Student: The target is a DUF4649 family protein from Lactococcus: MMKLIGKLQNGMTFTEEFDGVNDFLALQQSDYNAIADEIEVVEVKIADEVLDFKGNMGQLYYELMK

The starting binder is a nanobody: QVQLVESGGGLVQAGGSLRLSCVVSGSPDKGYVMGWYRQAPGKQRELVAAINDVGSTFYVDSVKGRFTISKDNAKKTVYLQMNSLKPEDTADYFCNLASVRRGGSDVWGQGTQVTVSS

A model of the two together, with the target as the first chain:
């Protein structure tokens, strides 16, 4: 289980949930359905543990691909 | 594909109330943000209120305590209840579905005019 909270430029947040990290990675490899790279990451939980991460969705993708 | 259709605008006296409706056709993605924007003559379109997929809301300071955004998932409708209306609330009001996707664009309705007379 992976849970994301993203933040739009207007200050509003939204949530996305994935069965696991690989599902997030697969989504981010898509051309159109990926969460836009510039969106700020507010919080990431993997298996109910908060990941210590700061950055945008594009940077999160690279961090998790390692 | 998602389409948004606003209704509920009109002429109202200052101090009055209106409820705007935004009917959503299609199915937005799980993570979404919808909002109401307004544009007065000669001004840029500005955010008024927003609501996300889990029901959290945001309001600009000028409307806090007077406007309420809400949603009805069964009717696929987002509402803006506008109370204590002022002449400065006069504007064209637009419903918006913000895109969180790389290839996506915001979806906008056609607008509904609200005119508040003094």
């Amino acid at each position: 289980m992976m849970k994301l909270i993203g933040k739009l430029q207007n200050g509003m947040t939204f949530t996305e949930e994935f069965d696991g990290v690989n599902d997030f990675l697969a989504l981010q490899q898509s051309d159109y359905n990926a969460i836009a790279d510039e969106i700020e990451v507010v919080e990431v939980k993997i298996a109910d543990e908060v990941l210590d991460f700061k950055g945008n969705m594009g940077q999160l993708y690279y961090e998790l691909m390692k | 594909q998602v389409q948004l259709v606003e209704s509920g605008g009109g002429l109202v006296q200052a101090g009055g109330s209106l409820r705007l409706s935004c009917v959503v056709s299609g199915s937005p993605d799980k993570g979404y943000v919808m909002g109401w924007y307004r544009q007065a003559p000669g001004k840029q379109r500005e955010l008024v209120a927003a609501i996300n997929d889990v029901g959290s809301t945001f309001y600009v300071d000028s409307v806090k305590g007077r406007f309420t955004i809400s949603k009805d998932n069964a009717k696929k409708t987002v509402y803006l209840q506008m109370n204590s209306l002022k002449p400065e609330d006069t504007a064209d009001y637009f419903c918006n579905l913000a895109s969180v996707r790389r290839g996506g664009s915001d979806v906008w309705g056609q607008g509904t005019q609200v005119t508040v007379s003094s």

How does it sit?

Tutor: All the structures and outcomes here are computed predictions, not measurements. The binder's V33, A50, N52 and F58 gather around M12 on a target strand. In CDR3, V100 rests against target F14 and I39, while R101 and R102 form salt bridges with target E16 and D37, respectively.

Student: Taking that binder as the parent, what about V to I at position 33 and R to Q at 102?

Tutor: The variant scores below the parent. V33 lies against target L8 and M12, and neutral glutamine cannot reproduce R102's salt bridge. That loss may matter, but the new complex is too uncertain to read.

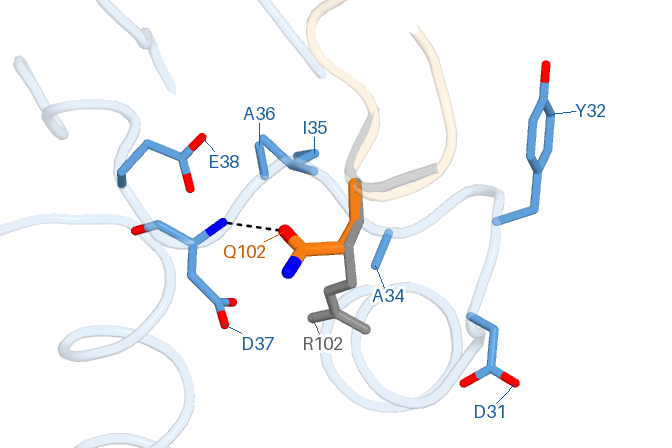
R to Q at 102 near target A34 and D37, with the old side chain gray, the new one orange and target residues blue. Here and below, any dashes link polar atoms that lie close in one sampled model; the discussion ignores those that don't recur across predictions.

Student: And N to E at position 52 with R to G at 101?

Tutor: The modelled interface deteriorates sharply. In the parent, N52 hydrogen-bonds to the target's T13 backbone, and R101 engages target E16 and N33. Both sites are plausibly disrupted, though the variant cannot be placed reliably.

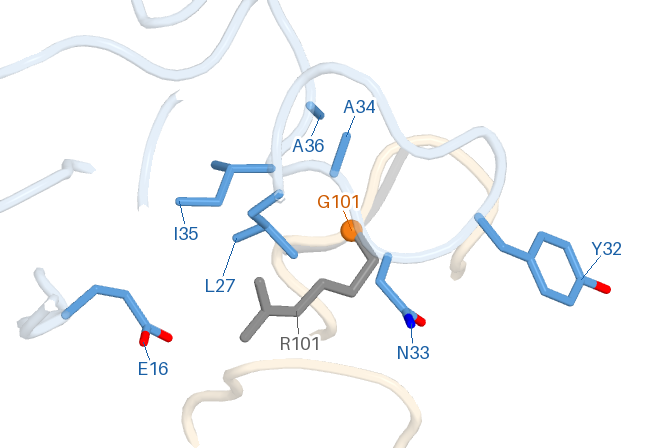
R to G at 101, with target E16 and N33.

Student: What about R to L at position 101 and R to H at 102?

Tutor: These swaps are expected to reduce affinity. No dependable arrangement emerges, but removing positive charges beside the target's acidic E16 and D37 is a likely cost.

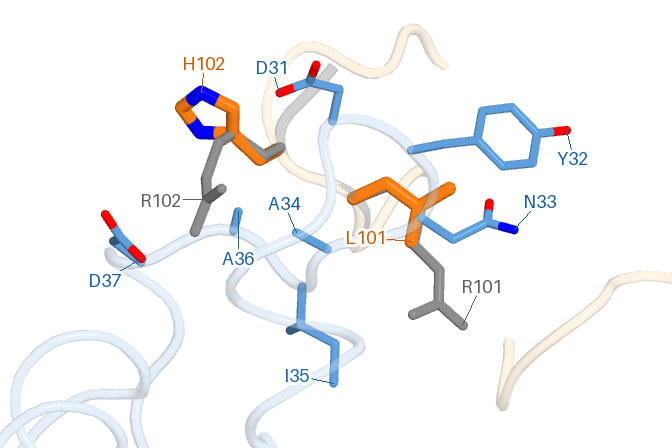
R to L at 101 and R to H at 102, near target N33 and D37.

Student: S to Y at position 56 with G to L at 103?

Tutor: It scores about level with the parent, which stays. Y56 meets target M12 more fully than serine. L103 leans on target D31 and Y32 but loses glycine's backbone hydrogen bond to the latter, so gains and losses may cancel.

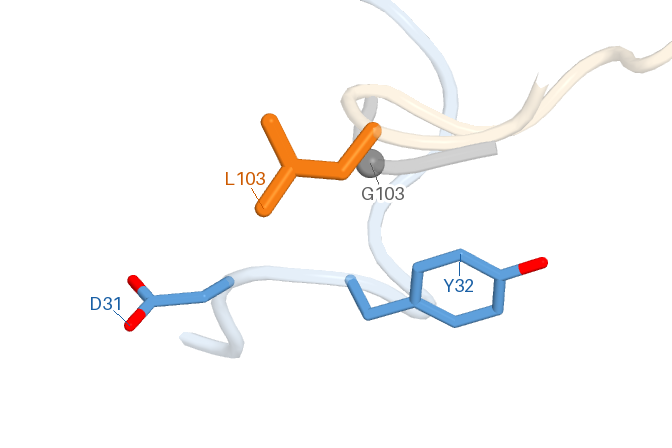
G to L at 103, beside target D31 and Y32.

Student: How about Y to L at position 32 and F to L at 58?

Tutor: The modelled interface improves, and this becomes the parent. The contacts don't explain why: binder position 32 loses a faint touch on target F14, and L58 only grazes target N10, G11 and M12, where phenylalanine pressed against M12.

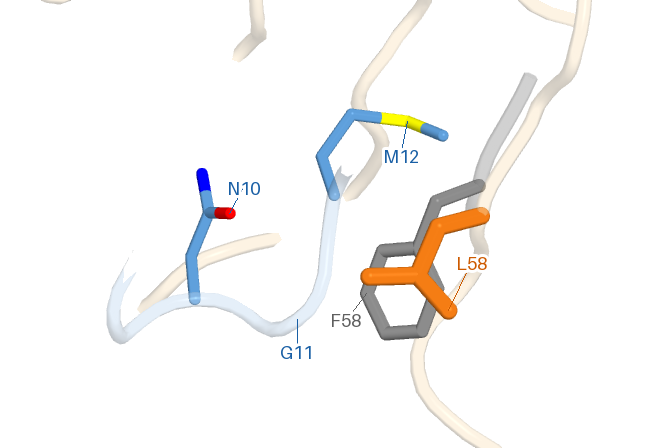
F to L at 58, with target N10, G11 and M12.

Student: T to Y at position 57 and R to K at 102?

Tutor: Predicted affinity is essentially unchanged, so neither is kept. Position 57 skims target M12 either way. Lysine loses arginine's hydrogen bonds to the target's Q28 and S30 backbones but retains the A34 contacts and D37 salt bridge, suggesting that positive charge does much of the work.

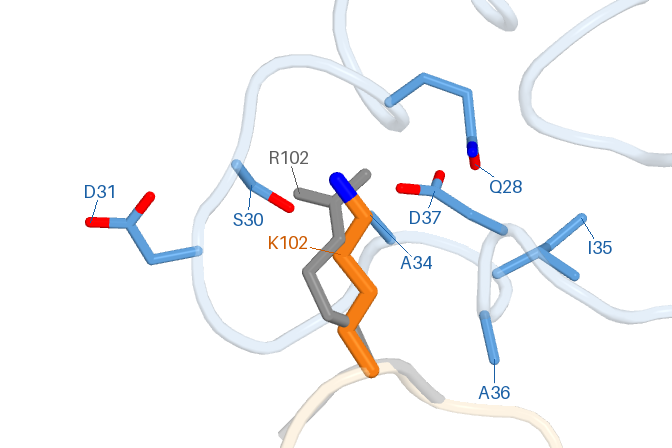
R to K at 102, among target Q28, S30, A34 and D37.

Student: What of D to R at position 53 with L to I at 58?

Tutor: That scores below the parent, for no reason evident in the contacts. Position 53 stays marginal to target T15, and I58 actually meets target N10, G11 and M12 more fully than leucine.

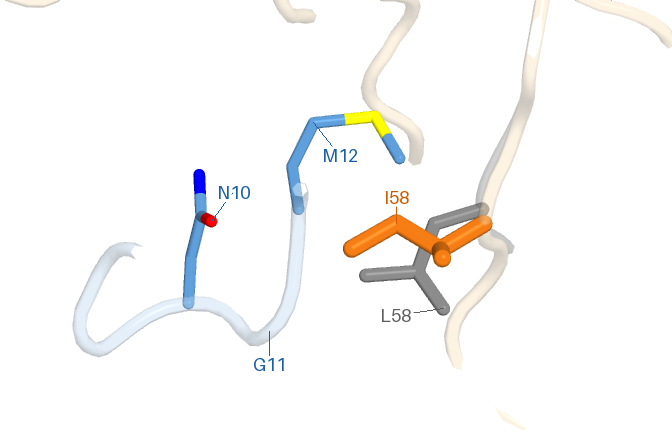
L to I at 58, beside target N10, G11 and M12.

Student: And V to I at position 33 with S to V at 99?

Tutor: The modelled interface deteriorates. I33 adds target F14 to its neighbours, while position 99 still has no stable partner. Elsewhere, hydrogen bonds from binder N52 to target T13's side chain and from binder G103 to target Y32 disappear, perhaps because added bulk shifts the fit.

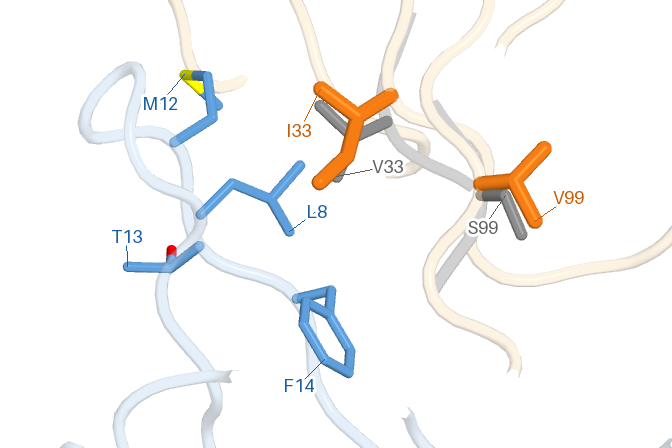
V to I at 33 and S to V at 99, with target L8, M12 and F14.

Student: A to L at position 50 and R to Q at 102?

Tutor: The pair is expected to reduce affinity. L50 keeps target M12 and adds N10. Q102 holds target A34 but loses the Q28 and S30 bonds, and trades the D37 salt bridge for a backbone hydrogen bond. The lost charge may outweigh the gains, which include bonds between binder D53 and target T15.

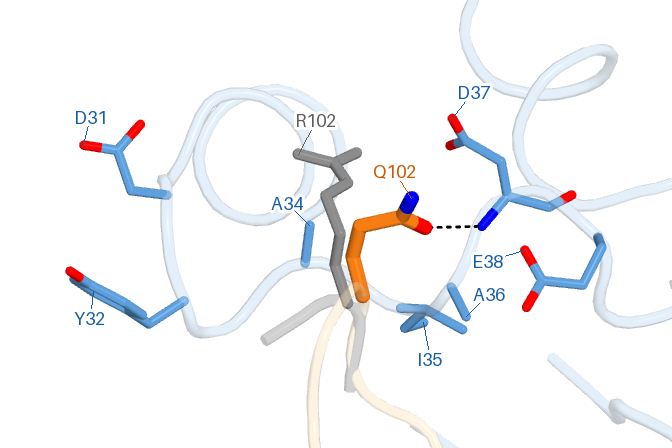
R to Q at 102, near target A34, A36 and D37.

Student: What about N to Q at position 52 with R to K at 102?

Tutor: It scores far below the parent. Q52 still hydrogen-bonds to target T13 but leaves M12, and K102 behaves as before. Since lysine was tolerated in another pairing, suspicion falls on glutamine's extra length, though no variant isolates it.

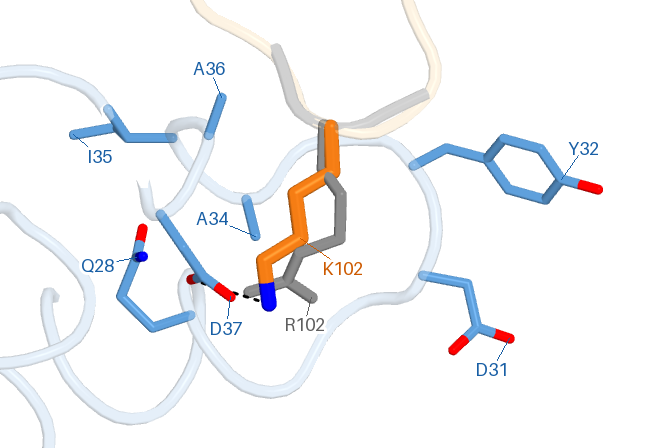
R to K at 102, with target Q28, A34 and D37.

Student: G to L at position 31 and V to I at 100?

Tutor: This scores above the parent and replaces it. I100 keeps valine's contacts with target F14, I39 and the A36 backbone, and also reaches E16, possibly filling this largely hydrophobic patch better. L31 makes no lasting contact, where glycine brushed target F14 and T15. Meanwhile, binder L32 settles against target F14 and binder R101 loses its salt bridge. Either swap could be responsible.

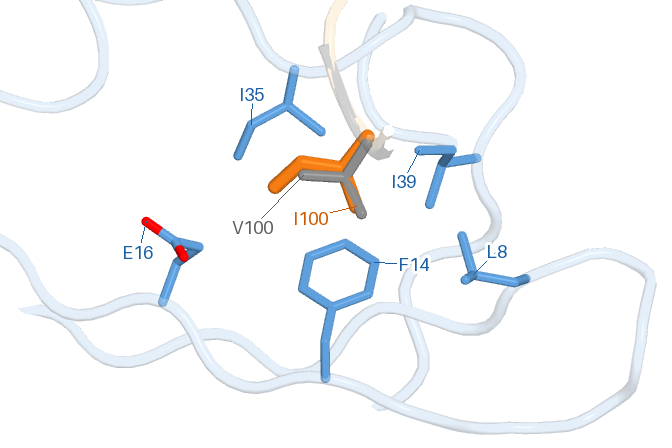
V to I at 100, among target F14, E16 and I39.

Student: And N to K at position 52 with R to N at 102?

Tutor: The modelled interface deteriorates badly, leaving no trustworthy geometry. Presumably lysine fits poorly where N52 bonds to target T13, and asparagine lacks the reach and charge to pair with target D37.

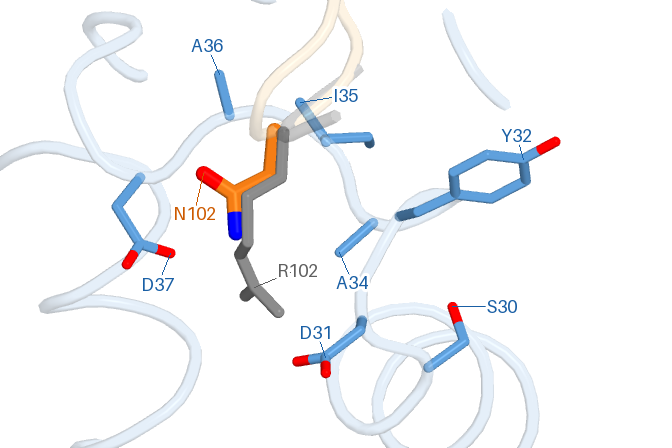
R to N at 102, near target S30, A34 and D37.

Student: How about N to S at position 52 and R to G at 101?

Tutor: They are expected to reduce affinity greatly. S52 hardly reaches target M12 and T13, losing asparagine's hydrogen bonds, and G101 gives up arginine's hold on target N33. Both replacements seem too small.

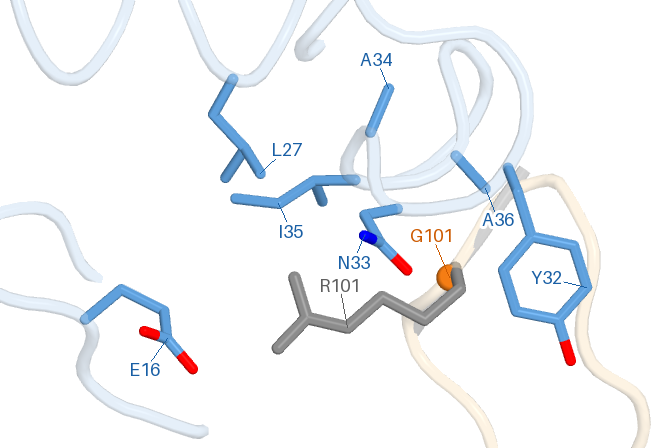
R to G at 101, with target Y32, N33 and A34.

Student: K to R at position 30 with R to G at 101?

Tutor: This also scores far below the parent. R30 turns a glancing contact with target E16 into a salt bridge, yet G101 again loses target N33. That loss, or glycine's flexibility in CDR3, may dominate.

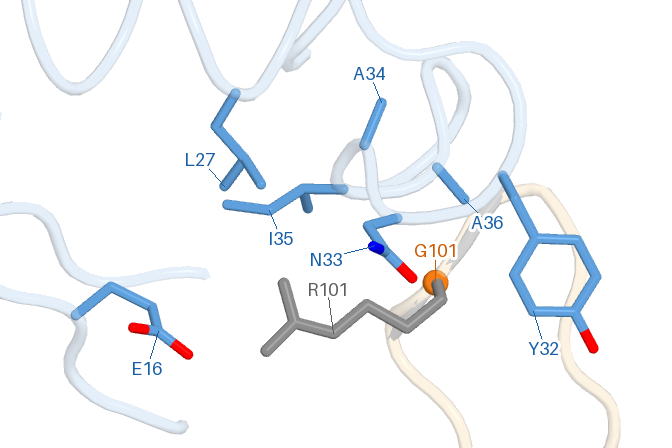
R to G at 101, near target E16, N33 and I35.

Student: What about I to W at position 100 and R to W at 102?

Tutor: The modelled interface deteriorates severely. W100 gains target L8 and I35 and hydrogen-bonds to E16. W102 lies against target D31 but forfeits the bonds to Q28, S30 and D37. Extra bulk apparently cannot replace that polar network.

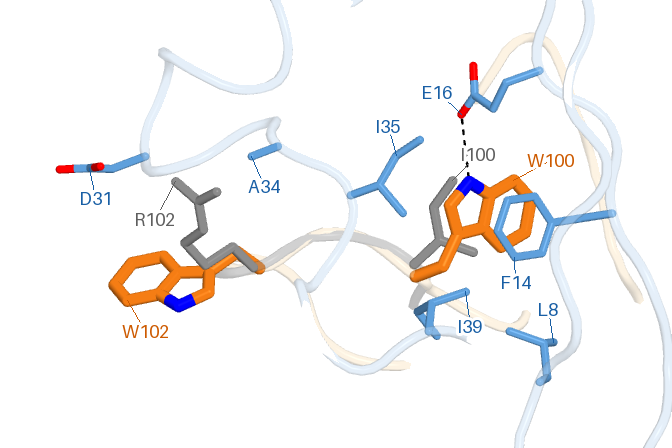
I to W at 100 and R to W at 102, with target F14, D31 and I39.

Student: And S to D at both positions 56 and 99?

Tutor: The swaps are expected to enhance affinity, and both are kept. The contacts offer little explanation: D56 brushes target T13 as well as M12, D99 loses serine's slight touch on target L8, and binder R101 loses its hydrogen bond to target N33.

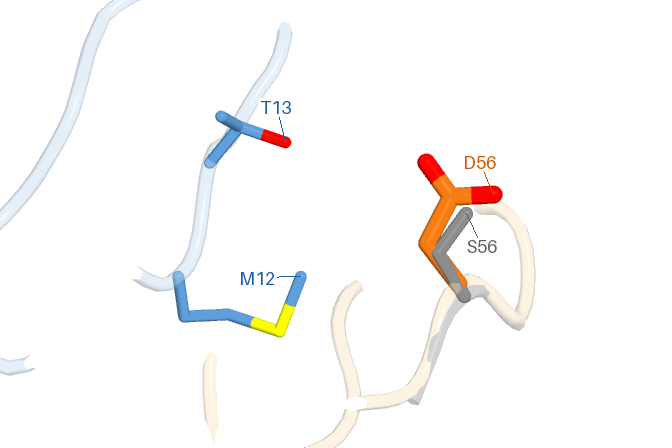
S to D at 56, beside target M12 and T13.

Student: Which design comes out best overall?

Tutor: That one, which scores far above the start. It carries L31, L32, D56, L58, D99 and I100: QVQLVESGGGLVQAGGSLRLSCVVSGSPDKLLVMGWYRQAPGKQRELVAAINDVGDTLYVDSVKGRFTISKDNAKKTVYLQMNSLKPEDTADYFCNLADIRRGGSDVWGQGTQVTVSS

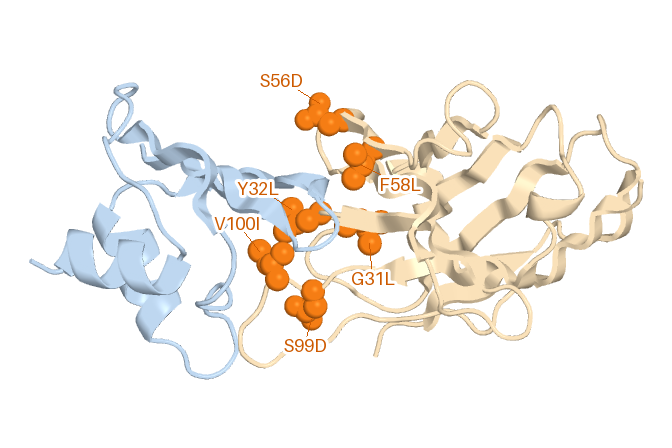
The final complex, with the target pale blue, the binder pale orange and side chains that differ from the start as orange spheres.

Student: So what does this target want from a binder?

Tutor: The predictions favor compact hydrophobic side chains around target M12, supplied by binder V33, A50 and L58. Beside them, binder N52 hydrogen-bonds to target T13, and framework Y37 and L47 meet target N10.

In CDR3, they favor a medium-sized hydrophobic residue such as I100 against target F14, I35 and I39, R101 along target Y32 and N33, and a long, positive side chain at 102 for target D37. Backbone hydrogen bonds tie binder positions 100, 102 and 103 to target A36, A34 and Y32.

Because the swaps come in pairs, individual preferences remain inferences. Still, the predictions argue against replacing N52 or R101, removing the charge at 102, or adding bulk at the expense of existing polar bonds.